The binder, a nanobody, covers a patch of a DNA-binding protein from Gammaproteobacteria where a short helical stretch runs into a long loop. Tyrosine and proline rings and an isoleucine offer nonpolar surface there, among charged side chains and exposed backbone.

Target sequence: MKINSSDWHPADIIAALKKKGTTLANLSRQSGLSSSTLSNALARPWTKGEFIIAQALDVEPYEIWPSRYIDSITNEPIKRVLRLTSTTKKKKKRKSTSKRKKINKE

Starting binder: EVQLVESGGGLVQAGGSLRLSCVASGITLKNRLLAWYRQPPGNERDWVATIVPSGTYYADSVKGRFTVSRDNAKNTLYLQMNSLEPEDTATYYCWDYDYDIWGQGTLVTVSS

Co-folded model of the target and the binder:
């Protein structure tokens, strides 16, 4: 059950954003999302949305949502990664040998 | 450059206590997710305890006996270990979530 009182209440997140001079809708649009998209991070785990909000508040995501960074069963830390860059981070050397330029032998 | 250095390990009799320290340089430990792990001789590294701004978490095997804490003024993470048993014998490491870095470890040996 994820009614962990350690997480910030959604109203407190909204208020904190307001004190920084912005809103969820404003921040969502500034991040290249529709005005309603960022609110999904308040309702459920979403790594990108969490980082956007946390950055705007100048805190770490696990300060706002500890329950999303600690495994509810094992209590161990959960390492979370932004998924948007995973494919571009194939870690493959695309420069493949093609840069050798004198390879035209076969 | 970020560095974590553990200390405070040693030989202790079963039932005894030790306090481990992890001093950080290059980062401020305040408000960070930090953890202690341990590696018993010849075994895999096991999670022991975590501290995050909202609280602390412990492995079942150490709950009630170990306490993790941090001293922001000294930029140091602590592990207070009480009621030590031979099964607690291990090299203890501190770990920083954001940088995914480890200290070099400090050996704790609990003798019966």
């Amino acid at each position: 059950m994820k009614i962990n009182s350690s997480d910030w209440h959604p109203a407190d997140i909204i208020a904190a954003l307001k004190k920084k001079g912005t809103t969820l809708a404003n921040l969502s649009r500034q991040s290249g999302l529709s005005s309603s998209t960022l609110s999904n991070a308040l309702a459920r785990p979403w790594t990108k949305g969490e980082f956007i909000i946390a950055q705007a508040l100048d805190v770490e995501p696990y300060e706002i949502w500890p329950s999303r960074y600690i495994d509810s069963i094992t209590n161990e830390p959960i390492k979370r990664v932004l998924r948007l860059t995973s494919t571009t981070k194939k870690k493959k050397k695309r420069k493949s040998t093609s840069k050798r330029k004198k390879i035209n032998k076969e | 450059e970020v560095q974590l250095v553990e200390s405070g390990g040693g030989l202790v009799q079963a039932g005894g206590s030790l306090r481990l320290s992890c001093v950080a340089s290059g980062i401020t430990l305040k408000n960070r997710l930090l953890a202690w792990y341990r590696q018993p001789p010849g075994n895999e590294r096991d999670w022991v305890a975590t501290i995050v701004p909202s609280g602390t978490y412990y492995a079942d095997s150490v709950k009630g006996r170990f306490t993790v804490s941090r001293d922001n003024a000294k930029n140091t993470l602590y592990l207070q270990m009480n009621s030590l048993e031979p099964e607690d014998t291990a090299t203890y490491y501190c770990w920083d979530y954001d940088y995914d870095i480890w200290g070099q470890g400090t050996l704790v040996t609990v003798s019966s």

Every structure and binding effect described here is computed, not measured. Residues are numbered sequentially along each chain, not by an antibody scheme, and each trial is compared with the parent, the best design so far.

At the start, the binder's CDR1 and CDR3 meet around target Y62, while CDR2 reaches across target E63, P66 and I70. Binder framework residue W47 lies along the target loop at N75, E76 and P77.

Trial 1 combines V52A and S54I in CDR2 with Y97A in CDR3. V52 rests against target Y62, and S54 against target P66. Y97 contacts target Y62, Y69 and K79, hydrogen bonds to the backbone of target I78 and R80, and bonds to K79 through its own backbone. Predicted binding deteriorates sharply versus the parent. The variant cannot be placed reliably on the target. Losing the tyrosine is a plausible cause, but the three mutations are not separated here.

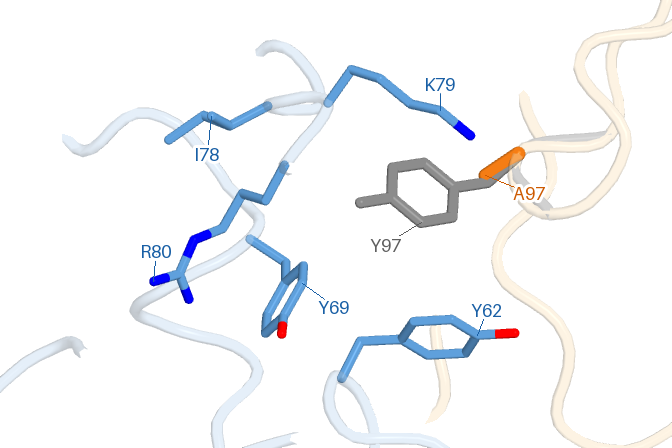
Y97A laid onto the parent's pose, with the old side chain in gray, the new one in orange and target Y62, Y69, I78, K79 and R80 in blue. Here and below, any dashes link polar atoms that lie close in one sampled model; the text goes by what most predictions agree on, which may be fewer bonds.

Trial 2 makes Y97A alone, removing the ring that lies among target Y62, Y69 and K79. Given this mutation, the binder is expected to bind worse. The pose shifts, and A97 only grazes target L82. Tyrosine probably fixes the binder's position by pairing a broad ring with a hydrogen-bonding hydroxyl, and alanine supplies neither. The larger loss in trial 1 suggests that V52A, S54I or both added harm.

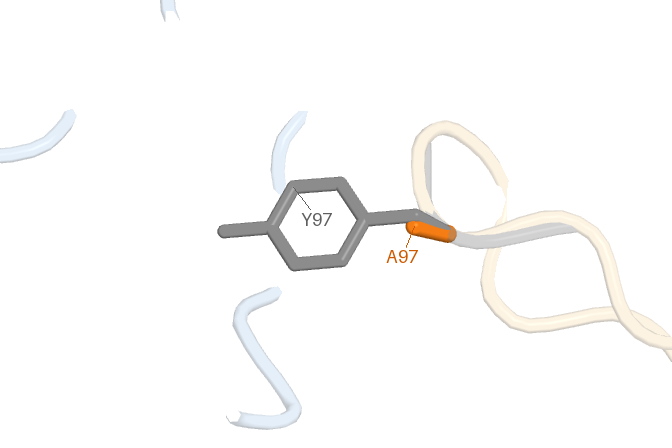
Y97A, with the parent laid onto the new pose and no target residue near enough to be drawn.

Trial 3 makes T50Y in CDR2, where the threonine touches target P77. The model suggests that this greatly hinders recognition of the target. No dependable complex emerges. Binder L33, W47 and W95 already gather around the same proline, so there may be no room for another ring.

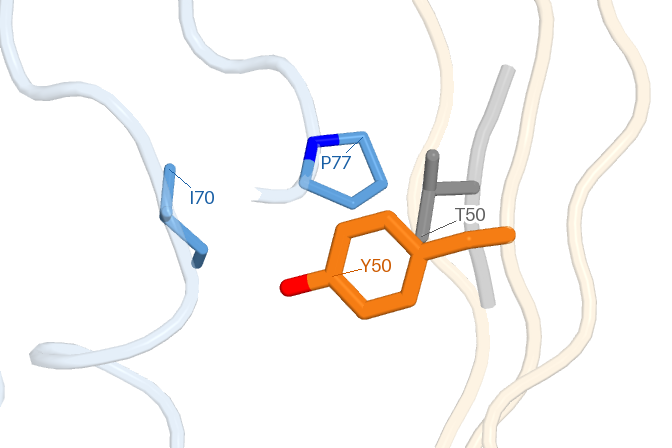
T50Y beside target I70 and P77.

Trial 4 pairs V52I and T56L in CDR2. V52 contacts target Y62, while T56 has no lasting contact. Computationally, the variant binds favorably compared with the parent, and both mutations are carried forward. I52 now lies against target P66 and I70, and L56 still has no steady partner. The extra carbon of isoleucine plausibly helps it reach this nonpolar patch, although neither mutation is tested alone.

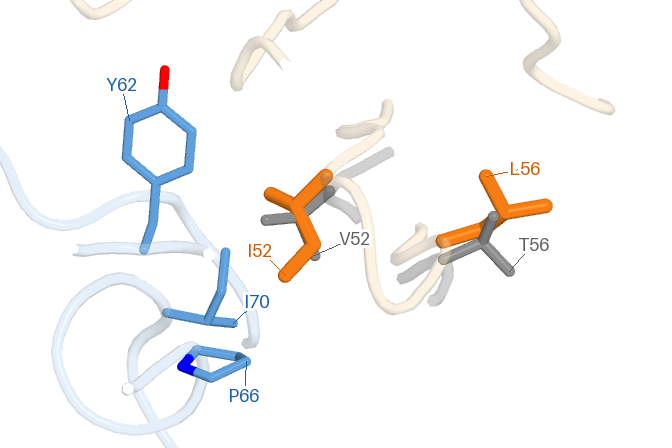
V52I and T56L with target Y62, P66 and I70.

Trial 5 joins T50V in CDR2 with W95Y in CDR3. Both old residues lean on target P77. The predicted affinity trails that of the parent by a wide margin, and no trustworthy pose is found. Valine removes a hydroxyl at nearly constant size, while tyrosine offers a smaller ring system than tryptophan. Either could disturb the fit around the proline.

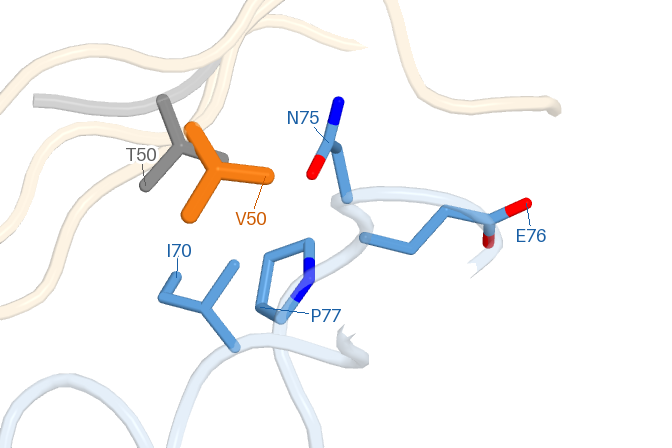
T50V laid onto the parent's pose, near target I70, N75, E76 and P77.

Trial 6 introduces P53T and Y57H in CDR2 and D98T in CDR3. P53 touches target Y62 and E63, and Y57 touches target I70 and N75. D98 contacts and hydrogen bonds to target Y62, close to the like charge of target E60. Modelled binding after these mutations is stronger, and all three enter the parent.

T98 keeps the hydrogen bond to target Y62 and now touches and hydrogen bonds to E60. T53 only brushes target E63, and H57 stays on target I70. Nearby, binder I52 gains contact with target Y62, and binder S54 with target P66. Replacing repulsion between two carboxylates with a hydrogen bond is an attractive explanation, but the gain belongs to the three mutations together.

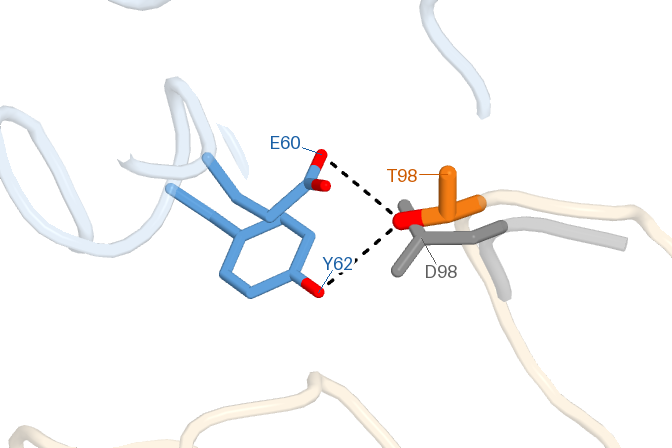
D98T with target E60 and Y62.

Trial 7 makes L33E in CDR1. The leucine lies against target Y62 and P77, and its backbone hydrogen bonds to Y62. Predicted binding deteriorates severely versus the parent, leaving no reliable pose. A carboxylate here would probably have to shed water against two rings, with little compensation for its charge.

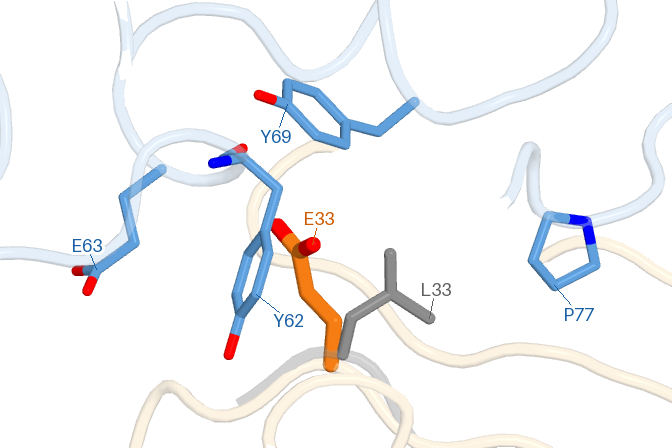
L33E laid onto the parent's pose, among target Y62, E63, Y69 and P77.

Trial 8 makes R32V in CDR1, where the arginine only skims target Y62. With this mutation, the binder is predicted to bind worse. V32 skims the same residue, but binder L33 loses target P77, and binder Y97 loses its hydrogen bond to the backbone of target I78. A branched valine may alter the shape of CDR1, though the contacts at position 32 do not explain the result.

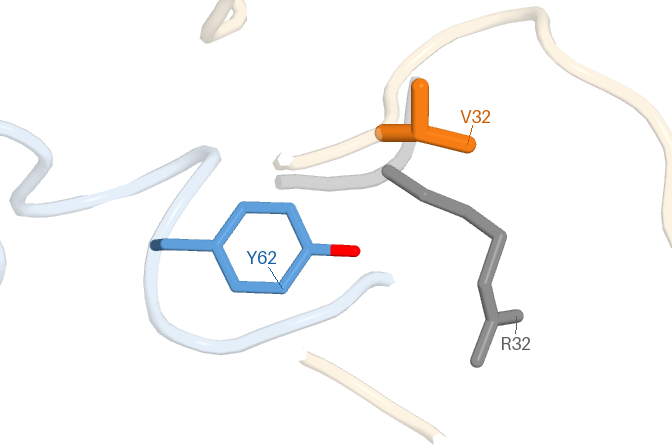
R32V beside target Y62.

Trial 9 combines I52W and T53H in CDR2. I52 sits against target Y62 and P66, and T53 lightly touches target E63. The model suggests that the pair strongly hinders recognition. The binder finds no convincing placement. Two neighboring rings are probably too bulky where CDR2 meets the target helix, though either might be enough to cause the loss.

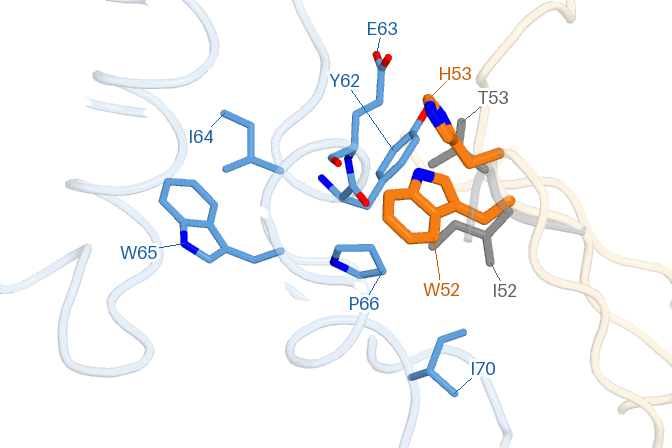
I52W and T53H laid onto the parent's pose, facing target Y62, E63, P66 and I70.

Trial 10 makes T53L and H57L in CDR2. T53 has only marginal contact with target E63, and H57 rests on target I70. Computationally, the variant binds comparably to the parent, which is retained. L53 remains at the fringe of E63, and L57 contacts target I70 and N75. Both positions seem tolerant, since tyrosine, histidine and leucine at 57 all reach I70 and residue 53 touches little, but opposing effects could also cancel.

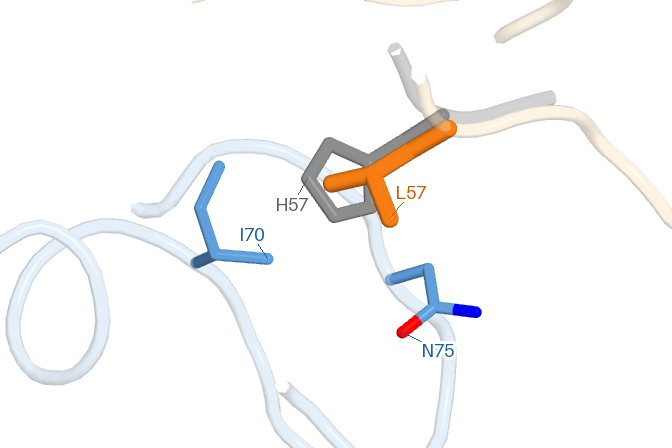
H57L with target I70 and N75.

Trial 11 pairs I52A in CDR2 with D100N in CDR3. I52 contacts target Y62 and P66, while D100 lies against target K79 and forms a salt bridge with it. The computed affinity trails that of the parent. A52 has no steady contact, and N100 only grazes target K79 and E106. Both the lost nonpolar contact and the lost charge pairing could contribute.

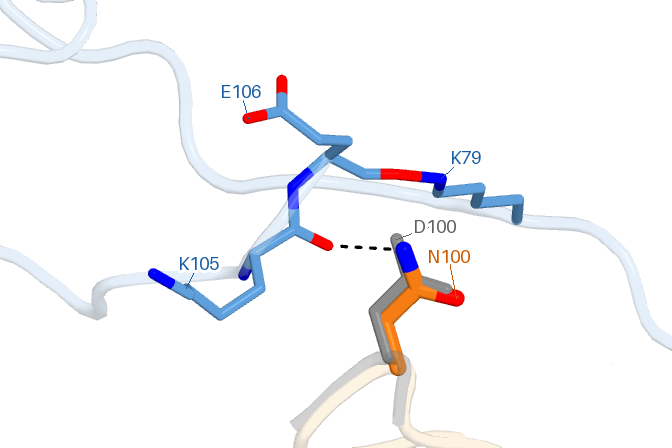
D100N with target K79, K105 and E106.

Trial 12 combines R32V in CDR1 with D100Y in CDR3, replacing a light touch on target Y62 and the salt bridge to target K79. Predicted binding is much weaker, and no pose is well supported. R32V alone cost less on this same parent, so D100Y appears to add harm, perhaps because a bulky neutral ring cannot replace the charge facing the lysine.

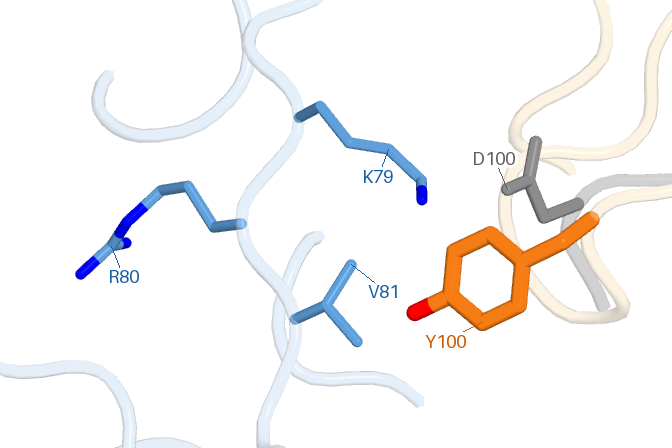
D100Y laid onto the parent's pose, near target K79, R80 and V81.

Trial 13 makes G55L in CDR2, where the glycine has no lasting target contact. Predicted binding improves over the parent, and the mutation is kept. L55 reaches target S6 and P66, and binder T53 settles against target E63. Binder S54 gives up P66, binder L33 gives up target P77, and binder Y97 loses its bond to the backbone of target I78. The new leucine surface apparently outweighs these losses. The last two also occurred in trial 8, so they need not by themselves mean a poorer design.

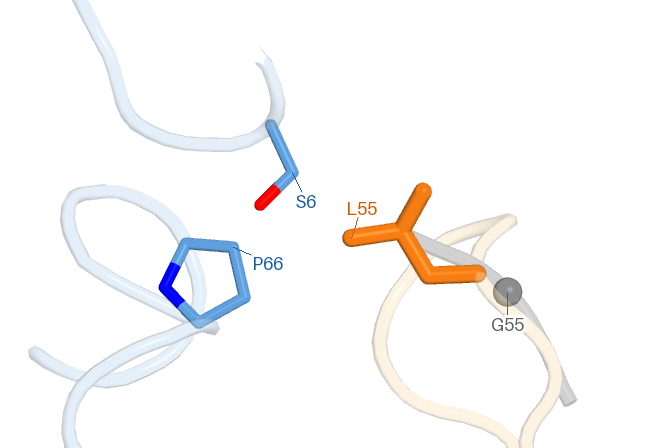
G55L with target S6 and P66.

Trial 14 changes all three CDRs with N31H, I52E and Y97E. N31 touches target E63, and I52 touches target Y62 and P66. Y97 lies among target Y62, Y69 and K79, with hydrogen bonds to K79 and R80. Given these mutations, the binder is expected to bind far worse. No credible complex forms in the model. The glutamates put negative charge on largely nonpolar contacts near target E60 and E63, a likely penalty, though each mutation's share is unknown.

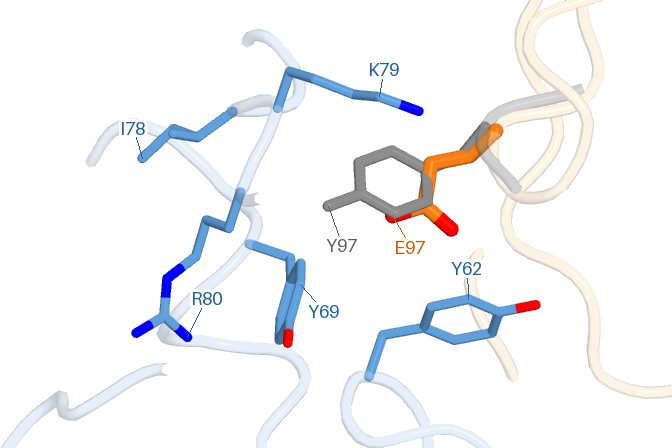
Y97E laid onto the parent's pose, with target Y62, Y69, I78, K79 and R80.

Trial 15 makes L33W in CDR1. In this parent, the leucine contacts target Y62 and hydrogen bonds to it through the backbone. The model suggests that tryptophan severely hinders recognition, and the binder's placement becomes uncertain. The side chain is still nonpolar, so excess bulk is the likelier problem.

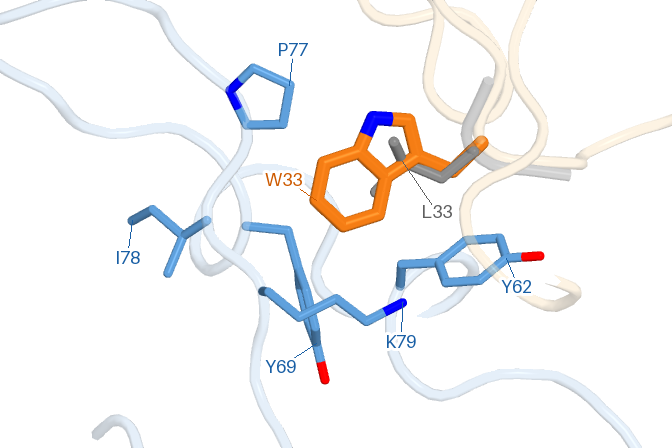
L33W among target Y62, Y69, P77, I78 and K79.

Trial 16 makes L33V, shortening the same side chain beside target Y62. Computationally, this variant binds very unfavorably compared with the parent. Again there is no reliable pose. Valine branches closer to the backbone and may leave the space unfilled. Together with the glutamate and tryptophan results, this suggests a need for leucine's shape as well as its nonpolar character.

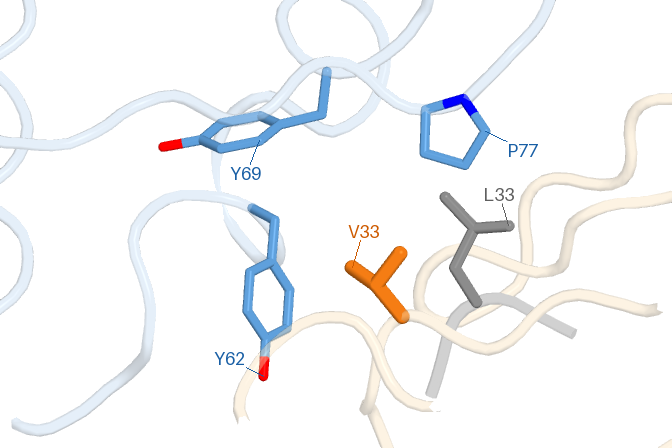
L33V with target Y62, Y69 and P77.

Trial 17 combines L33Y and L34N in CDR1 with I52A in CDR2. L33 touches and hydrogen bonds to target Y62, L34 has no steady target contact, and I52 meets target Y62 and P66. The predicted affinity falls far behind that of the parent.

In a shifted pose, Y33 contacts target Y62 and P77 and hydrogen bonds to the backbone of target Y69. A52 touches Y62, and N34 has no steady partner. Binder T53 trades target E63 for hydrogen bonds to Y62, and binder L55 moves from target S6 and P66 to I70. These contacts do not readily explain so large a loss. L34 probably points into the nanobody core, where asparagine could be destabilizing, but the other two mutations may also be responsible.

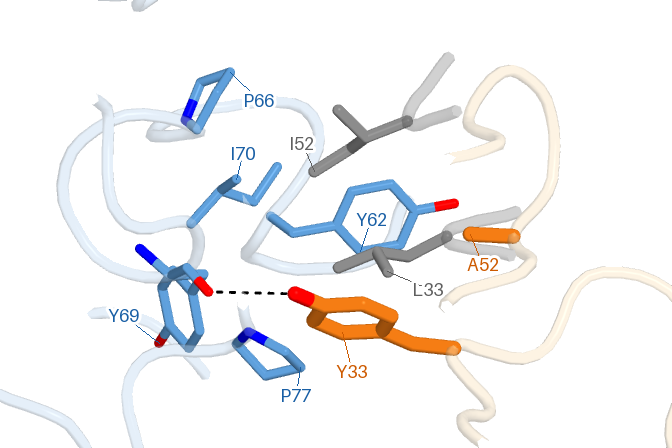
L33Y and I52A with target Y62, P66, Y69, I70 and P77.

The best design overall is the variant from trial 13, carrying V52I, P53T, G55L, T56L, Y57H and D98T. It is predicted to bind far better than the start, with moderate confidence in the modelled interface.

Final binder: EVQLVESGGGLVQAGGSLRLSCVASGITLKNRLLAWYRQPPGNERDWVATIITSLLHYADSVKGRFTVSRDNAKNTLYLQMNSLEPEDTATYYCWDYTYDIWGQGTLVTVSS

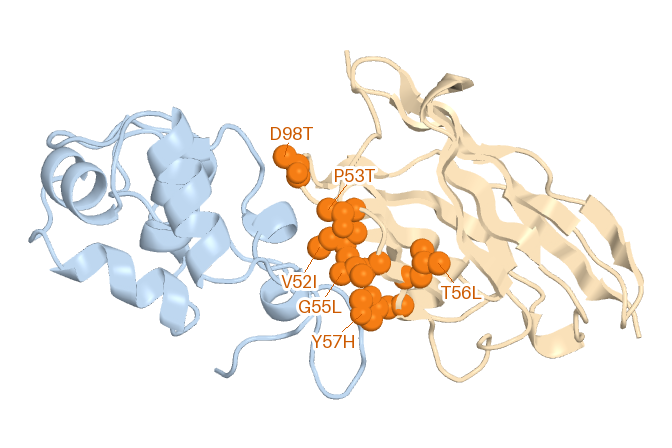
The whole final complex, with the target in pale blue, the binder in pale orange and the side chains that differ from the start as orange spheres.

The predictions favor a binder that surrounds target Y62 and follows the loop through target P77 and K79. They prefer leucine at binder position 33 and tyrosine at 97, where ring contacts combine with hydrogen bonds to the target backbone. Binder W47 and W95 cover P77, although W47 is never varied and W95 changes only alongside T50. Toward target P66, the favored side chains are medium-sized and aliphatic, isoleucine at 52 and leucine at 55, and only the latter's benefit is isolated. The better designs also have a neutral hydrogen-bonding residue at 98, near target E60, and keep aspartate at 100, near target K79, though neither pairing is among the final model's main contacts. Binder positions 53 and 57 appear to allow some variety.

The predictions disfavor replacing binder L33 or Y97, exchanging R32 for valine, and placing a large ring at 50. Designs with alanine, tryptophan or glutamate at 52, or without the acid at 100, also fare worse, always in combination with other mutations. Overall, they favor keeping the close fit around target Y62 and P77 while adding modest nonpolar surface near target P66.